# Designing a minibinder for pepsin F-like protein

The target is a pepsin F-like protein from Laurasiatheria, or possibly one domain of it. The binder is a 71-residue miniprotein.

Target sequence: PQFGGLVDESQAFGLSLREPSKFMEYAVFDGILGLGYPSLGLGGTLPIFDNLWKQGLISEERFAFYLSKKEEEGSVVMFGGVDHSYYSGELNWVPVSKALYWQLSVDSISMNEMVIACDGGCEAIIDTGTSLLIGPSDVVFNIQKIIDAKQSYSGEYIIDCDAVSTLPDIVFTINGINYSVPASAYIREDHQGTCYSNFDEGKGGLLLSDSWILGDVFLRLYFTVFDRGNNTIGLAPAV

Starting binder: GPPPRPINQRNVGKISVIVKRFMPDAVFIEVFFRGGLVDFVKAWDKDGNLLQIDDESQAEMMDEIDEVQRQ

The site centers on the target strand from Ser75 to Phe79, which pairs with the binder's first strand. Beside it, the binder's first helix rests on target Phe63, Phe65, Phe79 and Leu57, while its N-terminal loop reaches target Glu71 and Thr128.

All structures and outcomes here come from computation, not experiment. Each round makes one or two swaps in the reference, the best binder so far.

## Round 1: Arg10Asp

Does Arg10Asp leave binding unchanged?

Prediction: No, binding drops sharply. Loop residue Arg10 has no steady target contact, yet the variant cannot be placed reliably. Lost contacts do not explain this, though a negative charge near target Asp30 may be unfavorable.

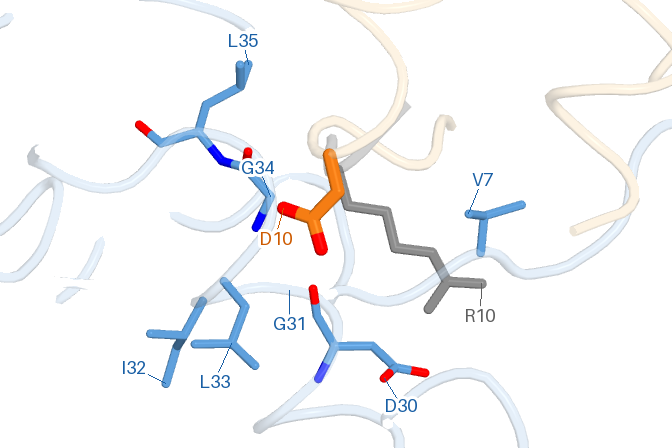
Arg10Asp laid onto the reference pose near target Asp30 and Ile32, with the old side chain gray, the new one orange and target residues blue. Only one of the repeated predictions is pictured each time, with dashes for its possible hydrogen bonds; some don't hold up in repeat predictions, and the text doesn't count them.

## Round 2: Lys14Arg and Lys20Ala

Where does the Lys14Arg, Lys20Ala variant stand relative to the reference?

Prediction: Behind it. Neither residue at helix position 14 holds a target contact. Lys20 lies against target Leu57, and the shorter alanine loses that contact. This may explain the decline, but the swaps come together and the pose also shifts.

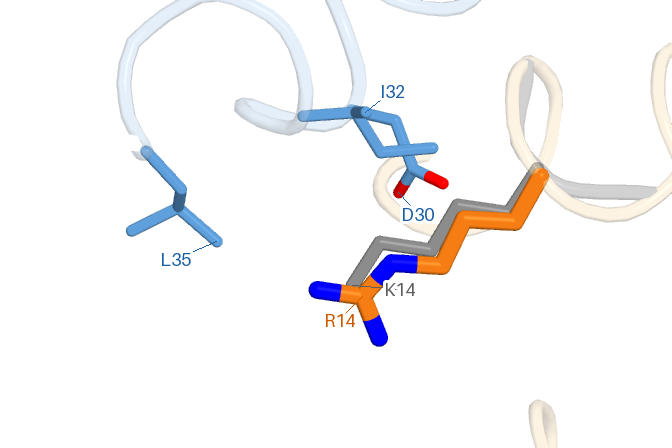
Lys14Arg with target Asp30, Ile32 and Leu35, the old binder laid onto the new pose.

## Round 3: Pro3Ser

Does the Pro3Ser variant gain or lose affinity?

Prediction: Neither; affinity is about the same. Loop residue Pro3 only grazes target Glu71 and Ser131, and serine makes no steady contact, so little seems to be at stake. The reference stays.

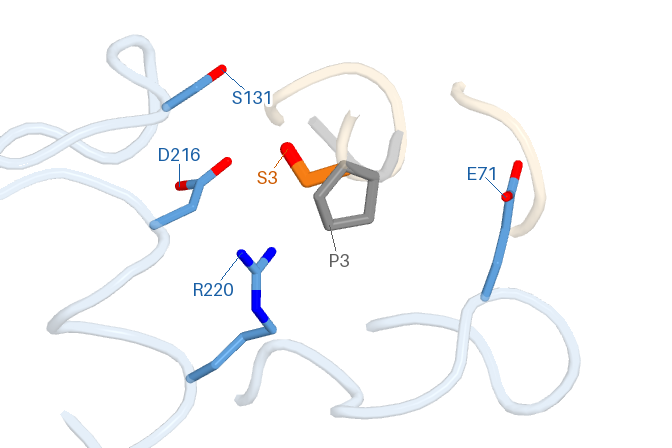
Pro3Ser with target Glu71, Ser131, Asp216 and Arg220.

## Round 4: Gly1Ser and Phe28Leu

What is the expected affinity change for Gly1Ser with Phe28Leu?

Prediction: A large decrease, with no dependable pose. Gly1 merely brushes target Asp190, whereas strand residue Phe28 covers target Met78 and Gly80 through Asp83. A flat ring suits a surface of exposed glycine backbone, making its loss the likelier cause, though neither swap is tested alone.

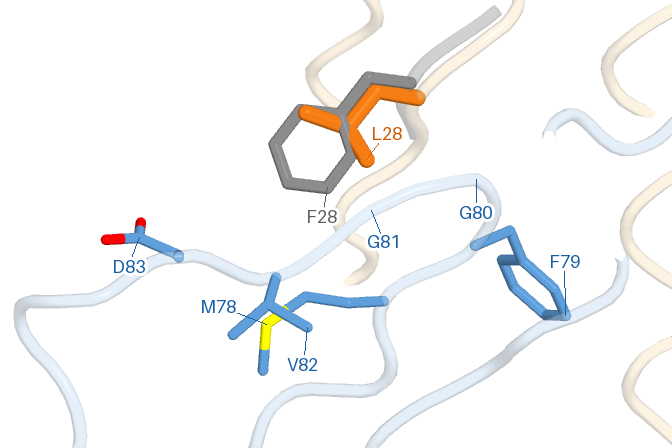
Phe28Leu laid onto the reference pose beside target Met78 through Asp83.

## Round 5: Asn8Asp and Phe33Tyr

Is the Asn8Asp, Phe33Tyr variant likely to gain or lose affinity?

Prediction: Likely to lose a great deal, and its placement is uncertain. Loop residue Asn8 lightly touches target Thr128. Phe33 pairs its backbone with target Ser75 and rests on target Val77. Either the new charge or a hydroxyl in that nonpolar contact could be responsible.

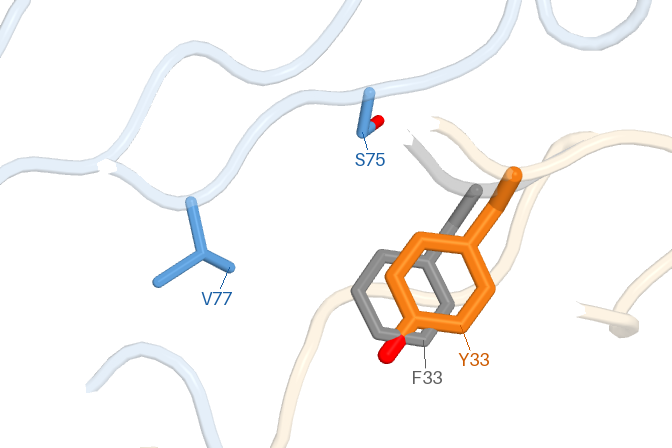
Phe33Tyr laid onto the reference pose with target Ser75 and Val77.

## Round 6: Gly1Thr and Val17Ala

Do Gly1Thr and Val17Ala leave binding unchanged?

Prediction: No, binding falls steeply and no reliable pose emerges. Gly1 skims target Asp190, and helix residue Val17 skims target Ile48 and Leu52. Alanine might leave a hydrophobic gap, but such light contacts hardly explain so large a loss.

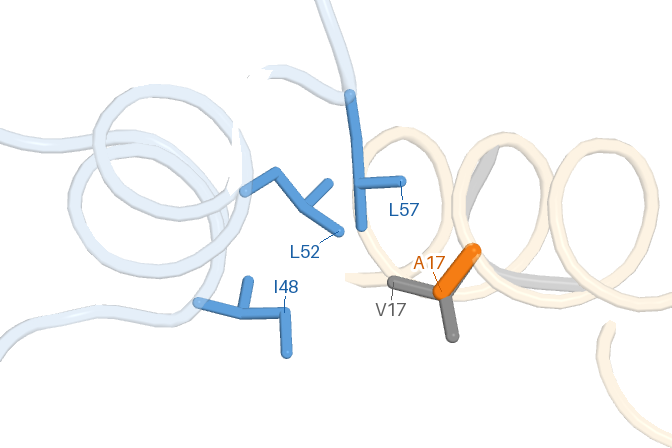
Val17Ala laid onto the reference pose with target Ile48, Leu52 and Leu57.

## Round 7: Arg10Tyr and Asp66Asn

Where does the Arg10Tyr, Asp66Asn variant stand against the reference?

Prediction: About level. Unlike arginine, Tyr10 settles against target Tyr37 and Pro38, and its backbone hydrogen-bonds to target Thr45. Position 66, in the second helix, stays clear of the target. The added contacts bring no net benefit, and neither swap is kept.

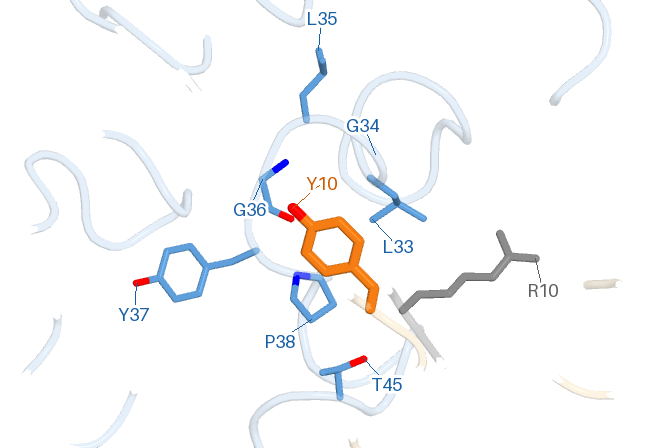
Arg10Tyr with target Tyr37, Pro38 and Thr45.

## Round 8: Arg10His and Phe32Met

Does Arg10His with Phe32Met gain or lose affinity?

Prediction: It loses affinity. His10 finds new contacts with target Gly31 and Ile32, including a hydrogen bond to the latter's backbone. In the strand, Met32 keeps phenylalanine's contact with target Val76 and adds target Gly74. However, the pose shifts, and binder Val12 and Glu30 leave target Phe63 and Val76, respectively, which may outweigh the gains.

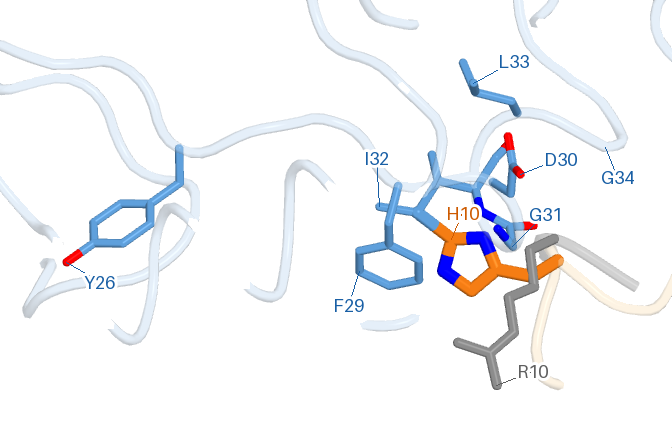
Arg10His with target Asp30, Gly31 and Ile32.

## Round 9: Phe32Met

What is the expected affinity change for Phe32Met alone?

Prediction: None to speak of. Methionine again reaches target Gly74 and Val76, so a flexible nonpolar chain seems to serve as well as the ring. This points to His10, alone or in combination, as the previous round's liability. The reference stays.

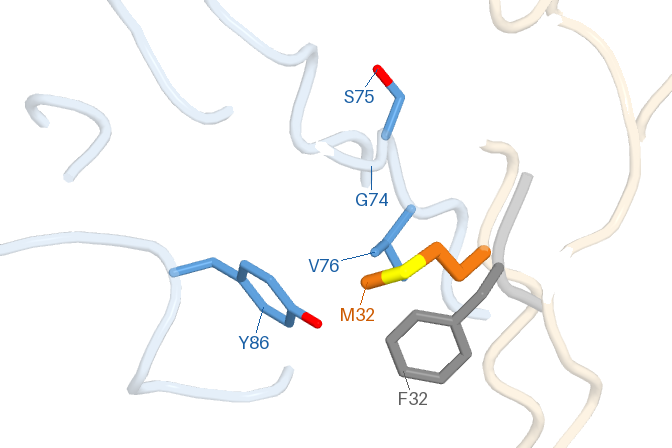
Phe32Met with target Gly74, Ser75, Val76 and Tyr86.

## Round 10: Pro2Leu and Pro4His

Is the Pro2Leu, Pro4His variant likely to gain or lose affinity?

Prediction: Likely to gain. Leu2, like the proline before it, only grazes target Glu71. His4 keeps Pro4's contact with that glutamate and adds a hydrogen bond, which proline cannot donate. That may help, although removing two prolines also loosens the loop. Both swaps enter the reference.

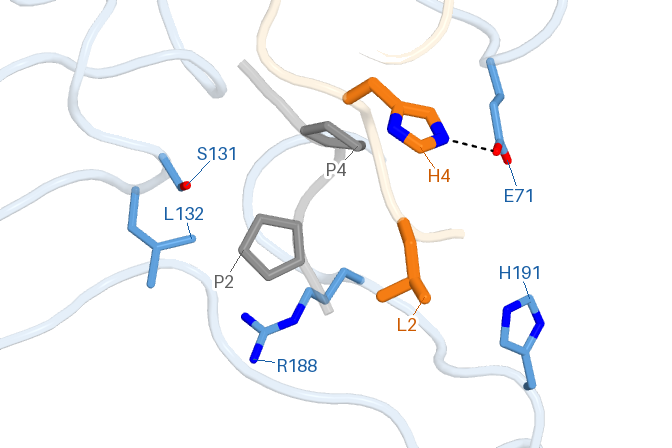
Pro4His and Pro2Leu with target Glu71, Ser131 and His191.

## Round 11: Pro3Gln and Glu30Tyr

Do Pro3Gln and Glu30Tyr leave binding unchanged?

Prediction: No, binding goes far down, and the binder adopts a different pose. Position 3 moves from target Arg220 to target Leu52 and Phe79. Position 30 abandons target Val76 and Met78 for target Phe29 and Ile32. The original strand pairing appears disrupted, but neither swap can be singled out.

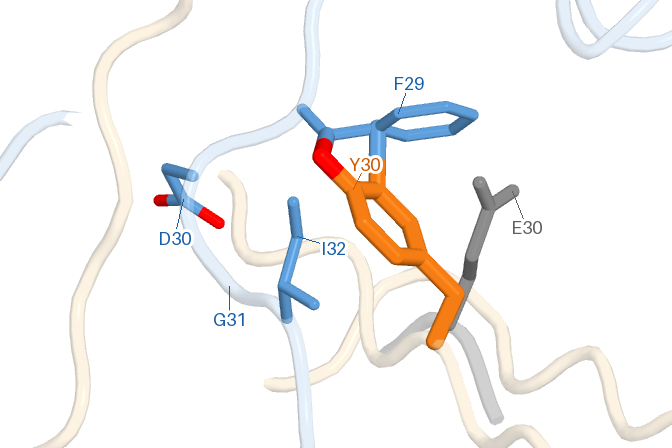
Glu30Tyr with target Phe29 through Ile32, the old binder laid onto the new pose.

## Round 12: Phe28Trp and Phe33Met

Where does the Phe28Trp, Phe33Met variant stand relative to the reference?

Prediction: Far behind, with no trustworthy pose. In the reference, Phe28 covers target Met78 and Gly81 through Asp83, while Phe33 sits on target Val77. Enlarging one ring and removing the other may unsettle both ends of the paired strand.

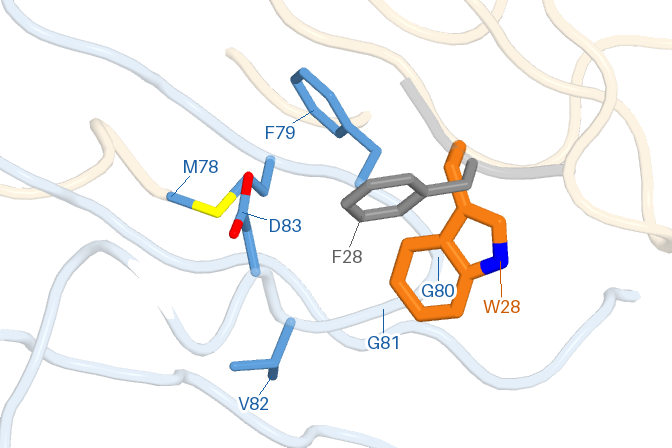
Phe28Trp laid onto the reference pose beside target Met78 through Asp83.

## Round 13: Val12Ile

Does the Val12Ile variant gain or lose affinity?

Prediction: It gains affinity. Helix residue Val12 nestles among target Phe63, Phe65 and Phe79; isoleucine contacts target Phe63, Val77 and Phe79. The extra carbon probably fills this hydrophobic pocket better, even though binder Gln9 loses hydrogen bonds to target Ile126 and Thr128. The swap is carried forward.

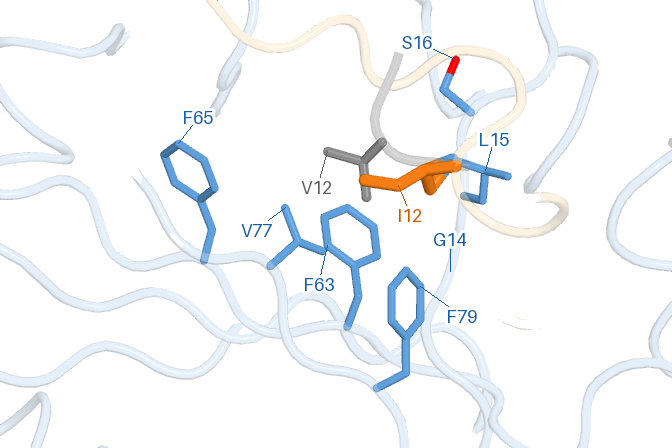
Val12Ile with target Phe63, Phe65, Val77 and Phe79.

## Round 14: Ser16Pro and Glu30Lys

What is the expected affinity change for Ser16Pro with Glu30Lys?

Prediction: An increase. In the helix, Ser16 touches only target Phe79, while the nonpolar proline ring also reaches target Phe49 and Leu52. In the strand, Glu30 sits near the like-charged target Asp83; lysine forms a salt bridge there and still lies along target Val76 and Met78.

Binder Val17 also settles onto target Ile48 and Leu52, and binder Lys20 hydrogen-bonds to target Leu57's backbone. Both swaps make chemical sense, though their contributions cannot be separated, and both join the reference.

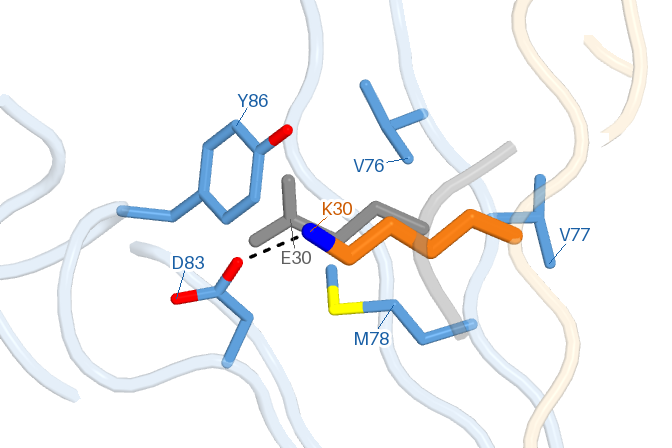
Glu30Lys with target Val76, Met78 and Asp83.

## Round 15: His4Trp and Phe28Trp

Is the His4Trp, Phe28Trp variant likely to gain or lose affinity?

Prediction: Likely to lose. His4 by now has no steady contact, and tryptophan reaches target Lys70 and Glu71. Trp28 keeps target Gly81 but trades target Met78 for Gly80, and binder Val17 slips off target Leu52. Both variants carrying Trp28 fall behind, suggesting a poor fit, although neither isolates it.

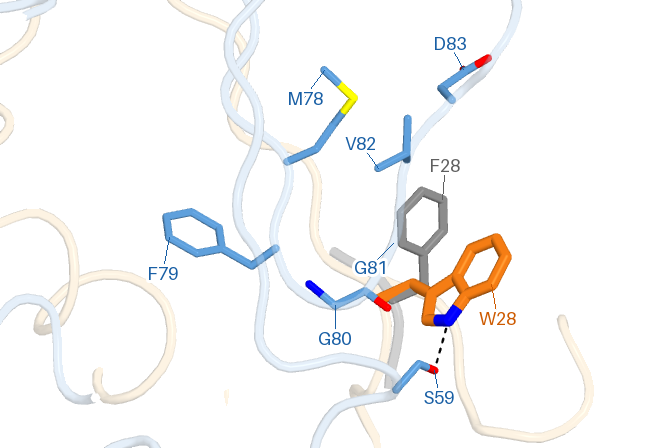
Phe28Trp with target Met78, Gly80 and Gly81.

## Round 16: Gly1Ala and Ile29Thr

Do Gly1Ala and Ile29Thr leave binding unchanged?

Prediction: Yes, essentially. Position 1 only skims the target before and after. Thr29 loses isoleucine's side-chain contact with target Phe79 but keeps the backbone hydrogen bond, while binder Val31 picks up that ring, perhaps compensating. Neither swap is kept.

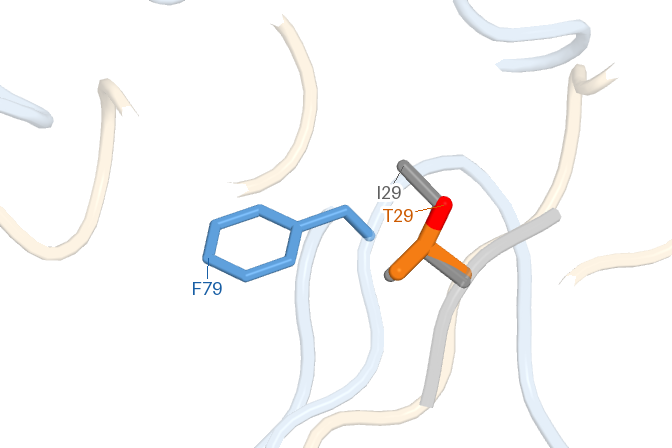
Ile29Thr with target Phe79.

## The final design

The best design overall comes from round 14 and carries Pro2Leu, Pro4His, Val12Ile, Ser16Pro and Glu30Lys. It is predicted to bind far better than the start, with a confidently modelled interface.

Final binder: GLPHRPINQRNIGKIPVIVKRFMPDAVFIKVFFRGGLVDFVKAWDKDGNLLQIDDESQAEMMDEIDEVQRQ

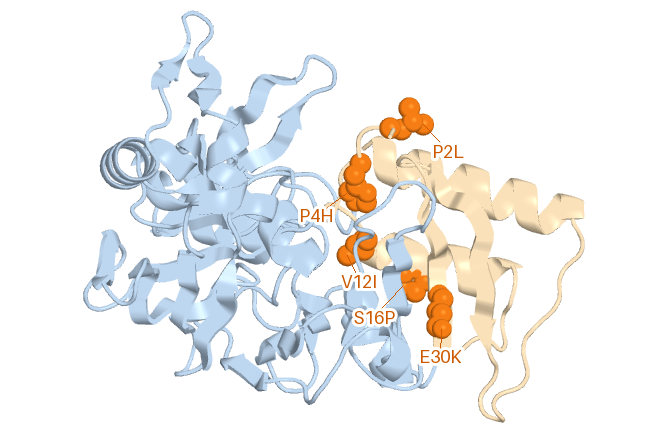
The final complex, with the target pale blue, the binder pale orange and the side chains that differ from the start as orange spheres.

## What this target wants

The predictions favor a binder strand whose positions 29, 31 and 33 pair their backbones with target Phe79, Val77 and Ser75. Along it, they favor phenylalanine at 28 and 33, a nonpolar side chain at 32, and lysine at 30 facing target Asp83.

On the helix, they favor isoleucine at 12 in the pocket of target Phe63, Phe65 and Phe79, compact nonpolar residues at 16 and 17 against target Ile48, Phe49 and Leu52, and lysine at 20 reaching target Leu57. In the final model's loop, binder Ile7 and Gln9 hydrogen-bond to target Thr128, and binder Arg10 forms a salt bridge with target Asp30.

The clearest thing to avoid is aspartate at binder position 10. Evidence from paired swaps also argues against histidine there, tyrosine at 30, replacing Phe28 or Phe33, and trimming 17 or 20 to alanine. Extra contacts alone do not ensure better predicted binding; the favored designs preserve the strand pairing while improving hydrophobic fit and matching nearby charges.